# Substitutions in a minibinder against an alphaproteobacterial carbonic anhydrase

The surface covered by this binder is a patch of helices and neighbouring loops on a carbonic anhydrase from Alphaproteobacteria, where nonpolar side chains lie among acidic and basic ones. The 71-residue minibinder meets it mainly through its second helix. All structures and changes in binding described here come from computation, not measurement.

Target sequence: MSAIDSLIEGYRAFRTGTYRQNEERYRALASRMQKPKALIIACCDSRADPAMVFSADPGELFVVRNVANLVPPYEPDTHYHGTSAAIEFGVTGLGIADVIVMGHARCGGIEALYESDHGNPPKGEFVSGWMSLAQGVAEDVRKTHAHLDRDAMLRQMEQRAVLSSLEMLRTFPFIREREADGRVRLHGWFYGIGSGVLSVYDRTHDRFIDVPDKD

Starting binder sequence: GLEEAKRRLERKGLVVIRRGDELPVRSPLSPSDPQAEMAAGWTYTYAQLLASKFNLDVEAEGLTTYLRVKQ

The predicted pose of the binder on its target:
Amino acid sequence: MSAIDSLIEGYRAFRTGTYRQNEERYRALASRMQKPKALIIACCDSRADPAMVFSADPGELFVVRNVANLVPPYEPDTHYHGTSAAIEFGVTGLGIADVIVMGHARCGGIEALYESDHGNPPKGEFVSGWMSLAQGVAEDVRKTHAHLDRDAMLRQMEQRAVLSSLEMLRTFPFIREREADGRVRLHGWFYGIGSGVLSVYDRTHDRFIDVPDKD
Amino acid sequence: GLEEAKRRLERKGLVVIRRGDELPVRSPLSPSDPQAEMAAGWTYTYAQLLASKFNLDVEAEGLTTYLRVKQ
Repeated sequence: MSAIDSLIEGYRAFRTGTYRQNEERYRALASRMQKPKALIIACCDSRADPAMVFSADPGELFVVRNVANLVPPYEPDTHYHGTSAAIEFGVTGLGIADVIVMGHARCGGIEALYESDHGNPPKGEFVSGWMSLAQGVAEDVRKTHAHLDRDAMLRQMEQRAVLSSLEMLRTFPFIREREADGRVRLHGWFYGIGSGVLSVYDRTHDRFIDVPDKD
Repeated sequence: GLEEAKRRLERKGLVVIRRGDELPVRSPLSPSDPQAEMAAGWTYTYAQLLASKFNLDVEAEGLTTYLRVKQ
């Protein structure tokens, strides 16, 4: 069975099962402006899908995905800014109050950045330019965590890239305004693809704190 | 270089005064403003991006970020 045939089979199972069983809900979603609970900026990595991680129903999340969950600086010009457009639409258009940057363990984009910073530049044109958004993270970790082995340095880079993206969100005037008056809250989250554990950035102690299985 | 970095920082509403091979950068907020530390945070992060782009050094000291020509 080809990958395409497998996807079509998955669609048919959805259409004749899940959709049929929830048809009223799906029709209601289509008849109204969406009201997602949160905007999530996440990685494209197939193992870190927010809808799966958070067991989300349709309409609950507004999701933008890119390589390494990065946020570029606010630059409203004539270039095509997909991530920035999604942030604007979610925050100013839909009124979403909670904006989450979710990073993850074993991120291929961060690994490419690490390798480039250690003399092994990536072959692709777009990935290298995109990952340069986090070049400062690579430099900071190399300078401040020089004693760590490769895997530990990668983990620091992965987590610090989440924090860098939070700061880049603050280059957007409509984010700053709304954060200042409490209409928007920014969150740094980290997902362990191997363990399934979610961590939340604790600004007071400058570290990610695991979310326990039970309160 | 420093002049293009200065222009981009100013477009973000930051206060920049070139001192030779160095750009001290701050937000326009009073140091006593409760938003001042947050503004210093995103200022530093954006300056890091510019430093990488223009091959400059970047350092934070208090609420001020410095971009410098490398030696």

Each candidate makes one substitution in the parent, meaning the best binder so far.

## 1. Gln48Leu

Gln48, in binder helix 2, rests against target Gly136 and hydrogen-bonds to target Asp140. Gln48Leu is predicted to make the binder much looser than the parent, which is retained.

The variant has no reliable placement on the target, so its contacts are unknown. Leucine cannot hydrogen-bond through its side chain, and it may cover the aspartate without offering it a polar partner.

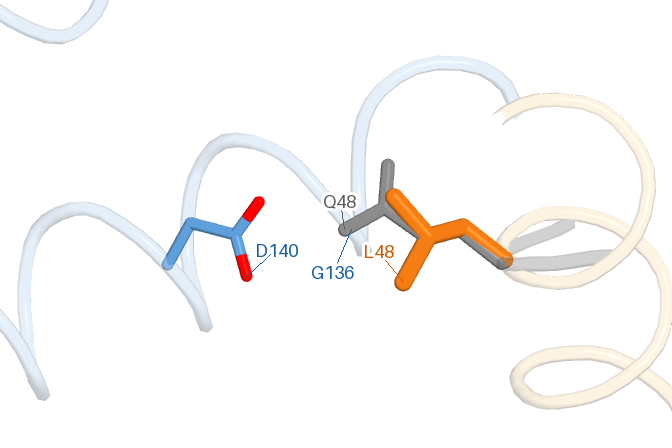
Gln48Leu laid onto the parent's pose, with the old side chain gray, the new one orange, and target Gly136 and Asp140 blue. Each close-up shows one of several predicted models, with close polar atoms joined by dashes; the text follows the consensus of the predictions, so the two can differ.

## 2. Thr45Arg

Thr45, about a turn earlier in helix 2, sits against target Glu167 and Met168. The Thr45Arg variant is expected to bind far less avidly than the parent and is set aside.

No dependable bound structure emerges. Although arginine could in principle pair with the glutamate, it is probably too large for the space that threonine fills.

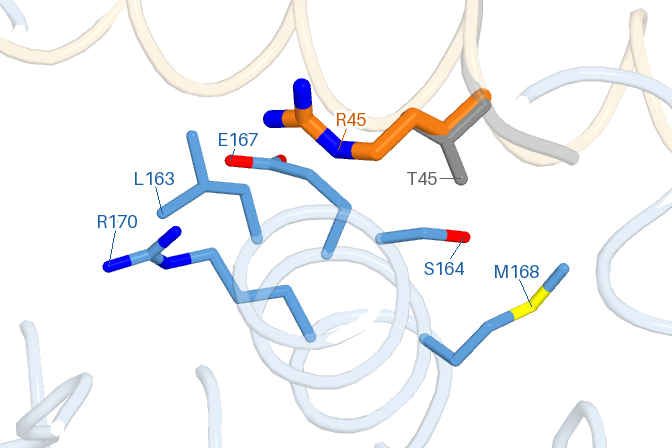
Thr45Arg laid onto the parent's pose, with target Leu163, Ser164, Glu167, Met168 and Arg170.

## 3. Tyr44His

Tyr44, in binder helix 2, only grazes target Asp140. Per the model, Tyr44His probably lowers affinity sharply, so the parent stays.

The variant's position on the target is uncertain, and so light an original contact does not explain so large a loss. One possibility is that the shorter histidine cannot reach the aspartate as the tyrosine hydroxyl can.

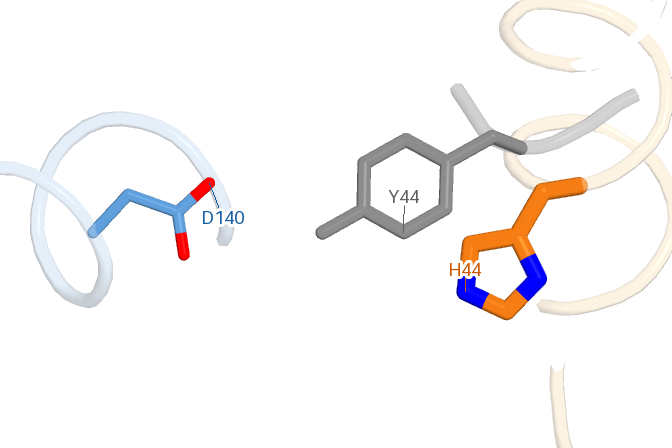
Tyr44His beside target Asp140.

## 4. Leu49Tyr

Leu49, in binder helix 2, lies on a nonpolar patch formed by target Pro73, Leu133 and Met168. Leu49Tyr is predicted to give a much tighter binder, and this candidate becomes the parent.

Tyrosine keeps those contacts and adds a hydrogen bond to target Glu75. Elsewhere, binder Arg8 gains a salt bridge to the same glutamate, and binder Tyr46 comes against target Thr171. The ring likely suits the nonpolar patch while its hydroxyl reaches the polar rim, which may help neighbouring residues settle.

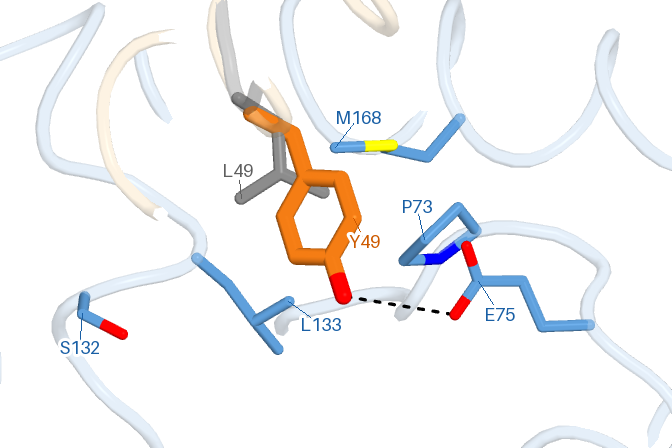
Leu49Tyr among target Pro73, Glu75, Ser132, Leu133 and Met168.

## 5. Tyr46Glu

In the new parent, Tyr46 of helix 2 contacts target Pro73 and Thr171 and hydrogen-bonds to target Glu75. The Tyr46Glu variant is computed to bind far less avidly and is not kept.

The model cannot place it with confidence. Glutamate removes the ring and would put a negative charge near target Glu75, and either could account for the loss.

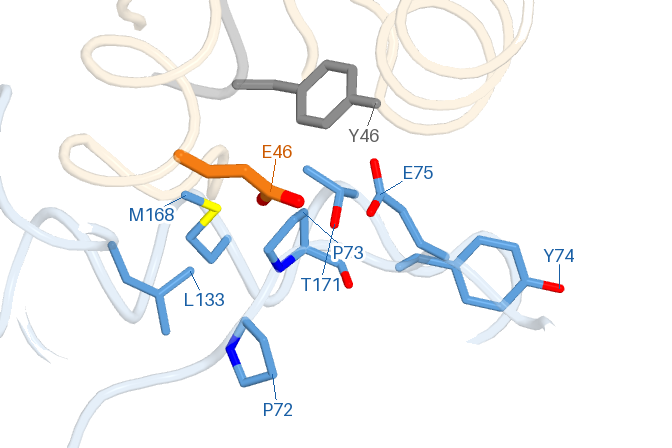
Tyr46Glu laid onto the parent's pose, with target residues including Pro73, Glu75, Met168 and Thr171.

## 6. Tyr46Met

Methionine replaces the same binder tyrosine, which lies against target Pro73 and Thr171 and bonds to Glu75. Per the model, Tyr46Met probably lowers affinity greatly, and the parent is unchanged.

Again the bound arrangement is unresolved. Methionine is uncharged and hydrophobic, so nonpolar bulk alone seems insufficient here. The flat ring, the hydroxyl or both may be needed.

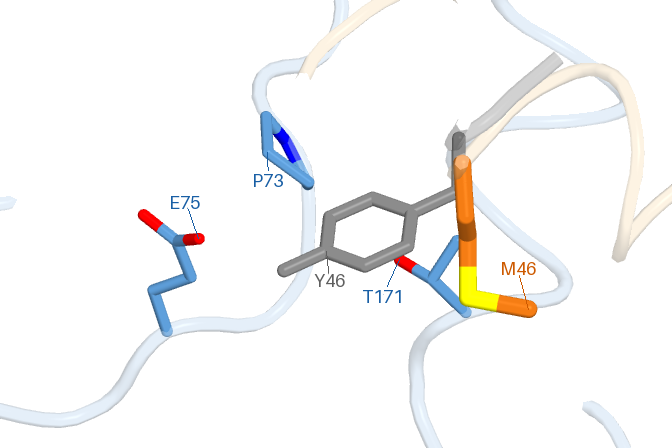
Tyr46Met laid onto the parent's pose, with target Pro73, Glu75 and Thr171.

## 7. Tyr46Arg

Arginine now takes the place of binder Tyr46 beside target Pro73, Glu75 and Thr171. Tyr46Arg is predicted to make the binder far looser, so tyrosine stays.

There is no trustworthy pose to inspect. A charge complementary to the glutamate apparently does not make up for the tyrosine. With acidic, nonpolar and basic replacements all faring poorly, the simplest inference is that each lacks its combination of ring shape and hydrogen bonding.

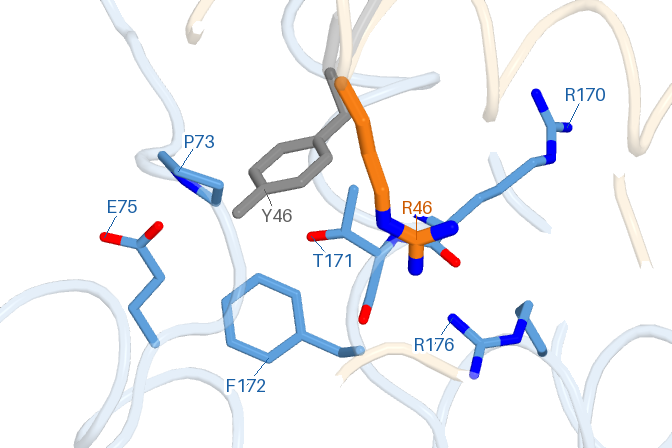
Tyr46Arg laid onto the parent's pose, with target residues including Pro73, Glu75, Thr171 and Arg176.

## 8. Lys12Gln

Lys12, in binder helix 1, leans on target Tyr74 and hydrogen-bonds to its backbone. The Lys12Gln variant is expected to bind more avidly than the parent, and the substitution is carried forward with Leu49Tyr.

Glutamine keeps the backbone hydrogen bond but loses the packing, so the contacts do not explain the gain. A neutral amide may be cheaper to shield from water than a charged amine, or better tolerated near target Arg176.

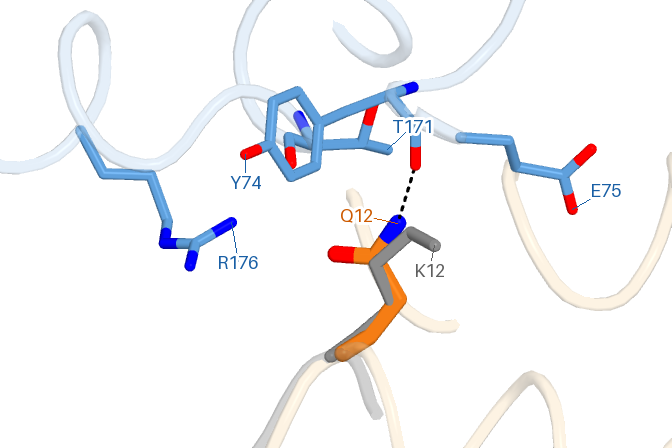
Lys12Gln with target Tyr74, Glu75, Thr171 and Arg176.

## 9. Gly41Arg

Gly41, in binder helix 2, makes only marginal contact with target Glu167. Per the model, Gly41Arg probably boosts affinity, and this candidate becomes the parent.

Arginine lies against target Glu167 and Arg203 and forms a salt bridge with the glutamate, while binder Thr45 gains contact with target Ser164. The new charge is also close to target Arg170 and Arg203, but the salt bridge and added packing likely outweigh the repulsion. Replacing glycine may also steady the helix.

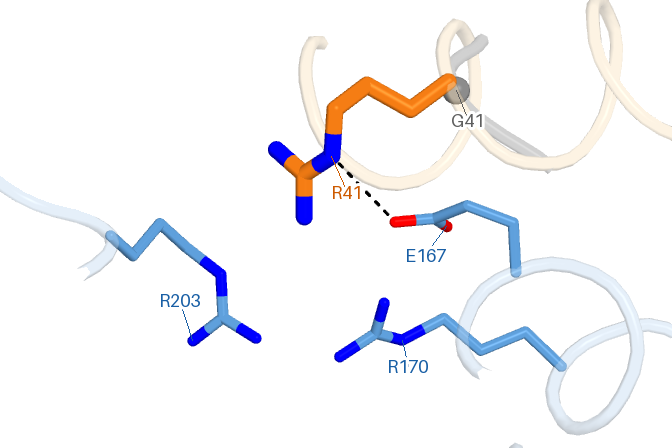
Gly41Arg with target Glu167, Arg170 and Arg203.

## 10. Arg11Thr

Arg11, in binder helix 1, has no lasting contact with the target. Arg11Thr is predicted to make the binder neither tighter nor looser, and is not adopted.

Threonine does not engage the target either. Binder Met38 loses contact with target Glu179, and binder Tyr46 loses its hydrogen bond to target Glu75. This suggests that the bond alone does not explain the need for tyrosine at position 46.

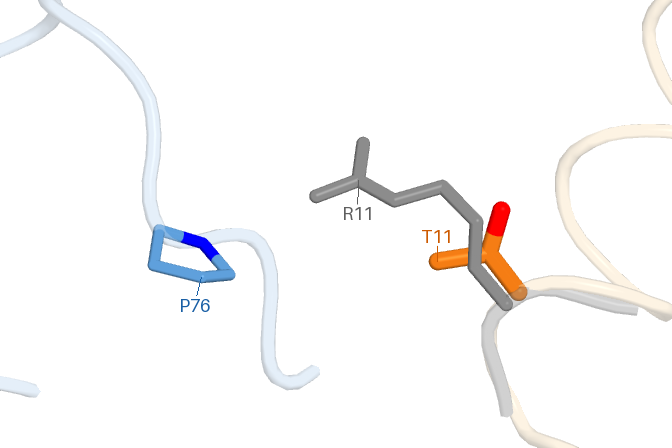
Arg11Thr with target Pro76.

## 11. Leu50Glu

Leu50, in binder helix 2, just brushes target Glu75. The Leu50Glu variant is expected to bind less avidly, so the parent stands.

The new carboxylate sits near that of target Glu75, which loses its hydrogen bonds from binder Tyr46 and Tyr49. Binder Arg41 also loses its packing against target Glu167. Repulsion between the two acids probably unsettles this part of the interface.

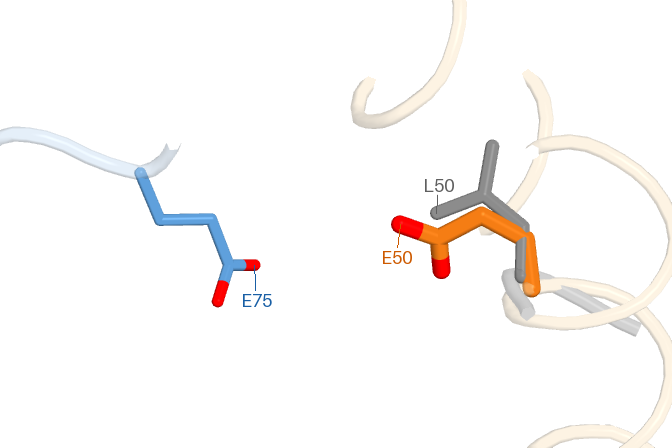
Leu50Glu beside target Glu75.

## 12. Tyr49Asn

Binder Tyr49 covers target Pro73, Glu75, Leu133 and Met168 and hydrogen-bonds to the glutamate. Per the model, Tyr49Asn probably lowers affinity, and tyrosine is retained.

Asparagine reaches only target Pro73 and Met168. Also lost are the hydrogen bonds from binder Gln12 to the target Tyr74 backbone and from binder Tyr46 to target Glu75, along with the packing of binder Arg41 against target Glu167. Like leucine, asparagine seems too short to span both the nonpolar patch and its acidic rim.

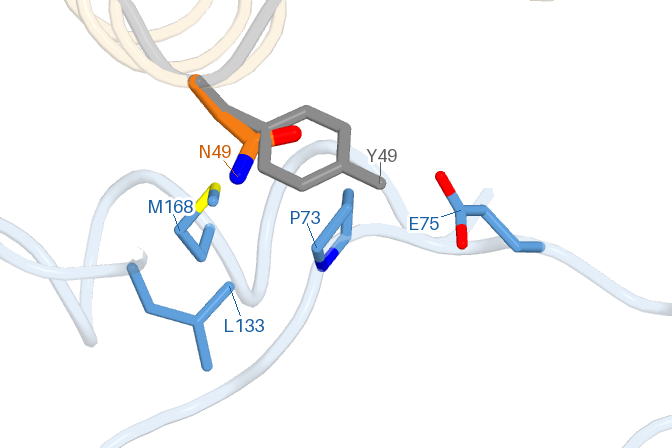
Tyr49Asn among target Pro73, Glu75, Leu133 and Met168.

## 13. Arg8Trp

Arg8, in binder helix 1, forms a salt bridge with target Glu75. Arg8Trp is predicted to give a much looser binder and is dropped.

Tryptophan touches the glutamate but cannot balance its charge. That target residue also loses its hydrogen bond from binder Tyr46 and its packing with binder Tyr49. The missing salt bridge is a likely cause, perhaps compounded by the bulky ring disturbing the tyrosines.

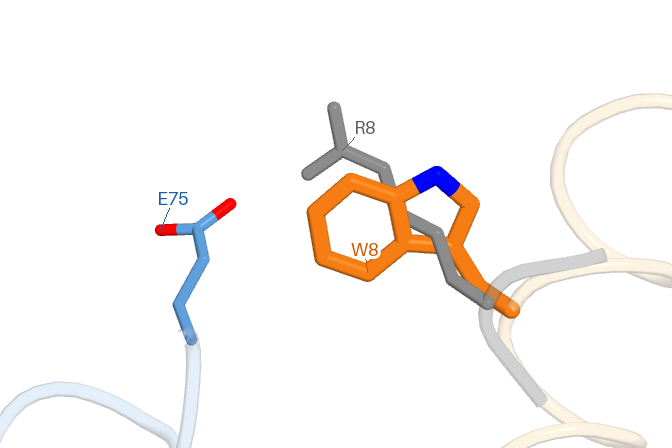
Arg8Trp beside target Glu75.

## 14. Thr64Ile

Thr64, in binder strand 4, makes no persistent target contact. The Thr64Ile variant is computed to bind about as well as the parent, which is kept.

Isoleucine likewise stays clear of the target, so this position is probably too remote for the change in polarity to matter.

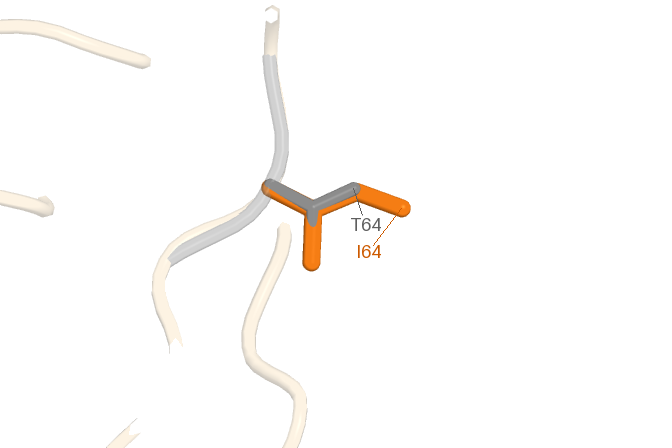
Thr64Ile, with no target residue near enough to be drawn.

## 15. Gln35Glu

Gln35, in a binder loop, lightly touches target Ala180. Per the model, Gln35Glu probably leaves affinity about the same, and it is not carried forward.

Glutamate makes no sustained contact with the target, suggesting that the original touch contributes little.

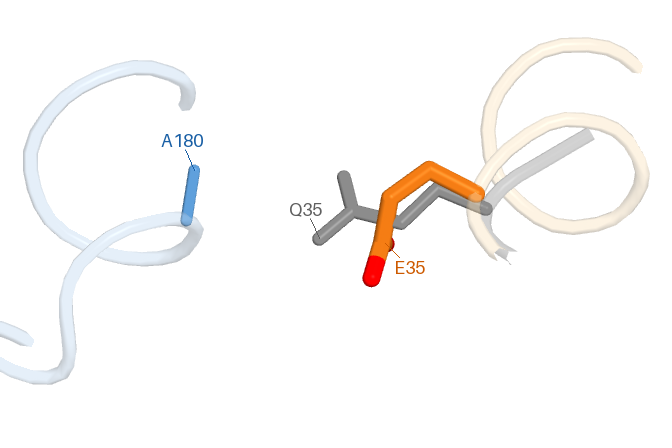
Gln35Glu with target Ala180.

## The best design and what the target favors

The best design is candidate 9, Lys12Gln/Gly41Arg/Leu49Tyr. It has a confidently modelled interface and is predicted to bind much more tightly than the starting binder.

Final binder sequence: GLEEAKRRLERQGLVVIRRGDELPVRSPLSPSDPQAEMAARWTYTYAQYLASKFNLDVEAEGLTTYLRVKQ

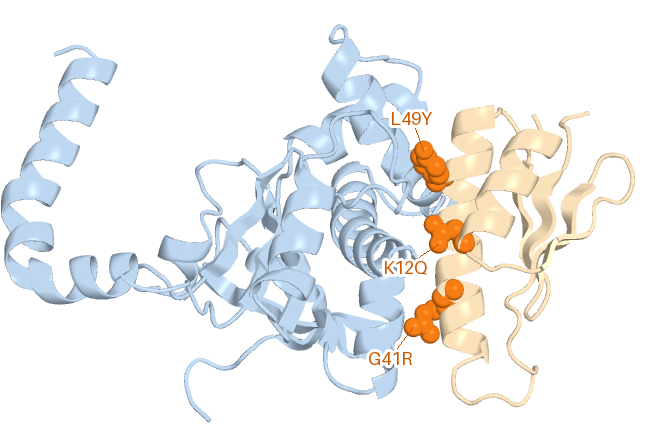
The whole final complex, with the target pale blue, the binder pale orange and the side chains that differ from the start as orange spheres.

The predictions favor an interface carried by binder helix 2, with tyrosines at positions 46 and 49. Together they cover target Pro73, Leu133, Met168 and Thr171 and hydrogen-bond to target Glu75. On the same helix, the preference is for a compact threonine at 45, an arginine at 41 to pair with target Glu167, and tyrosine at 44 and glutamine at 48, both hydrogen-bonded to target Asp140 in the final model. Binder Met38, Trp42 and Ser52 add packing, though no candidate tests them.

In helix 1, the predictions favor arginine at 8 to pair with target Glu75, and a neutral glutamine at 12, which in the final model hydrogen-bonds to target Arg176 and the backbones of target Tyr74 and Thr171.

They disfavor an acid near target Glu75, a long side chain at binder position 45, replacement of the tyrosines at 44, 46 or 49, and a hydrophobic residue at 8 or 48. The substitutions tried at binder positions 11, 35 and 64 leave predicted affinity essentially unchanged.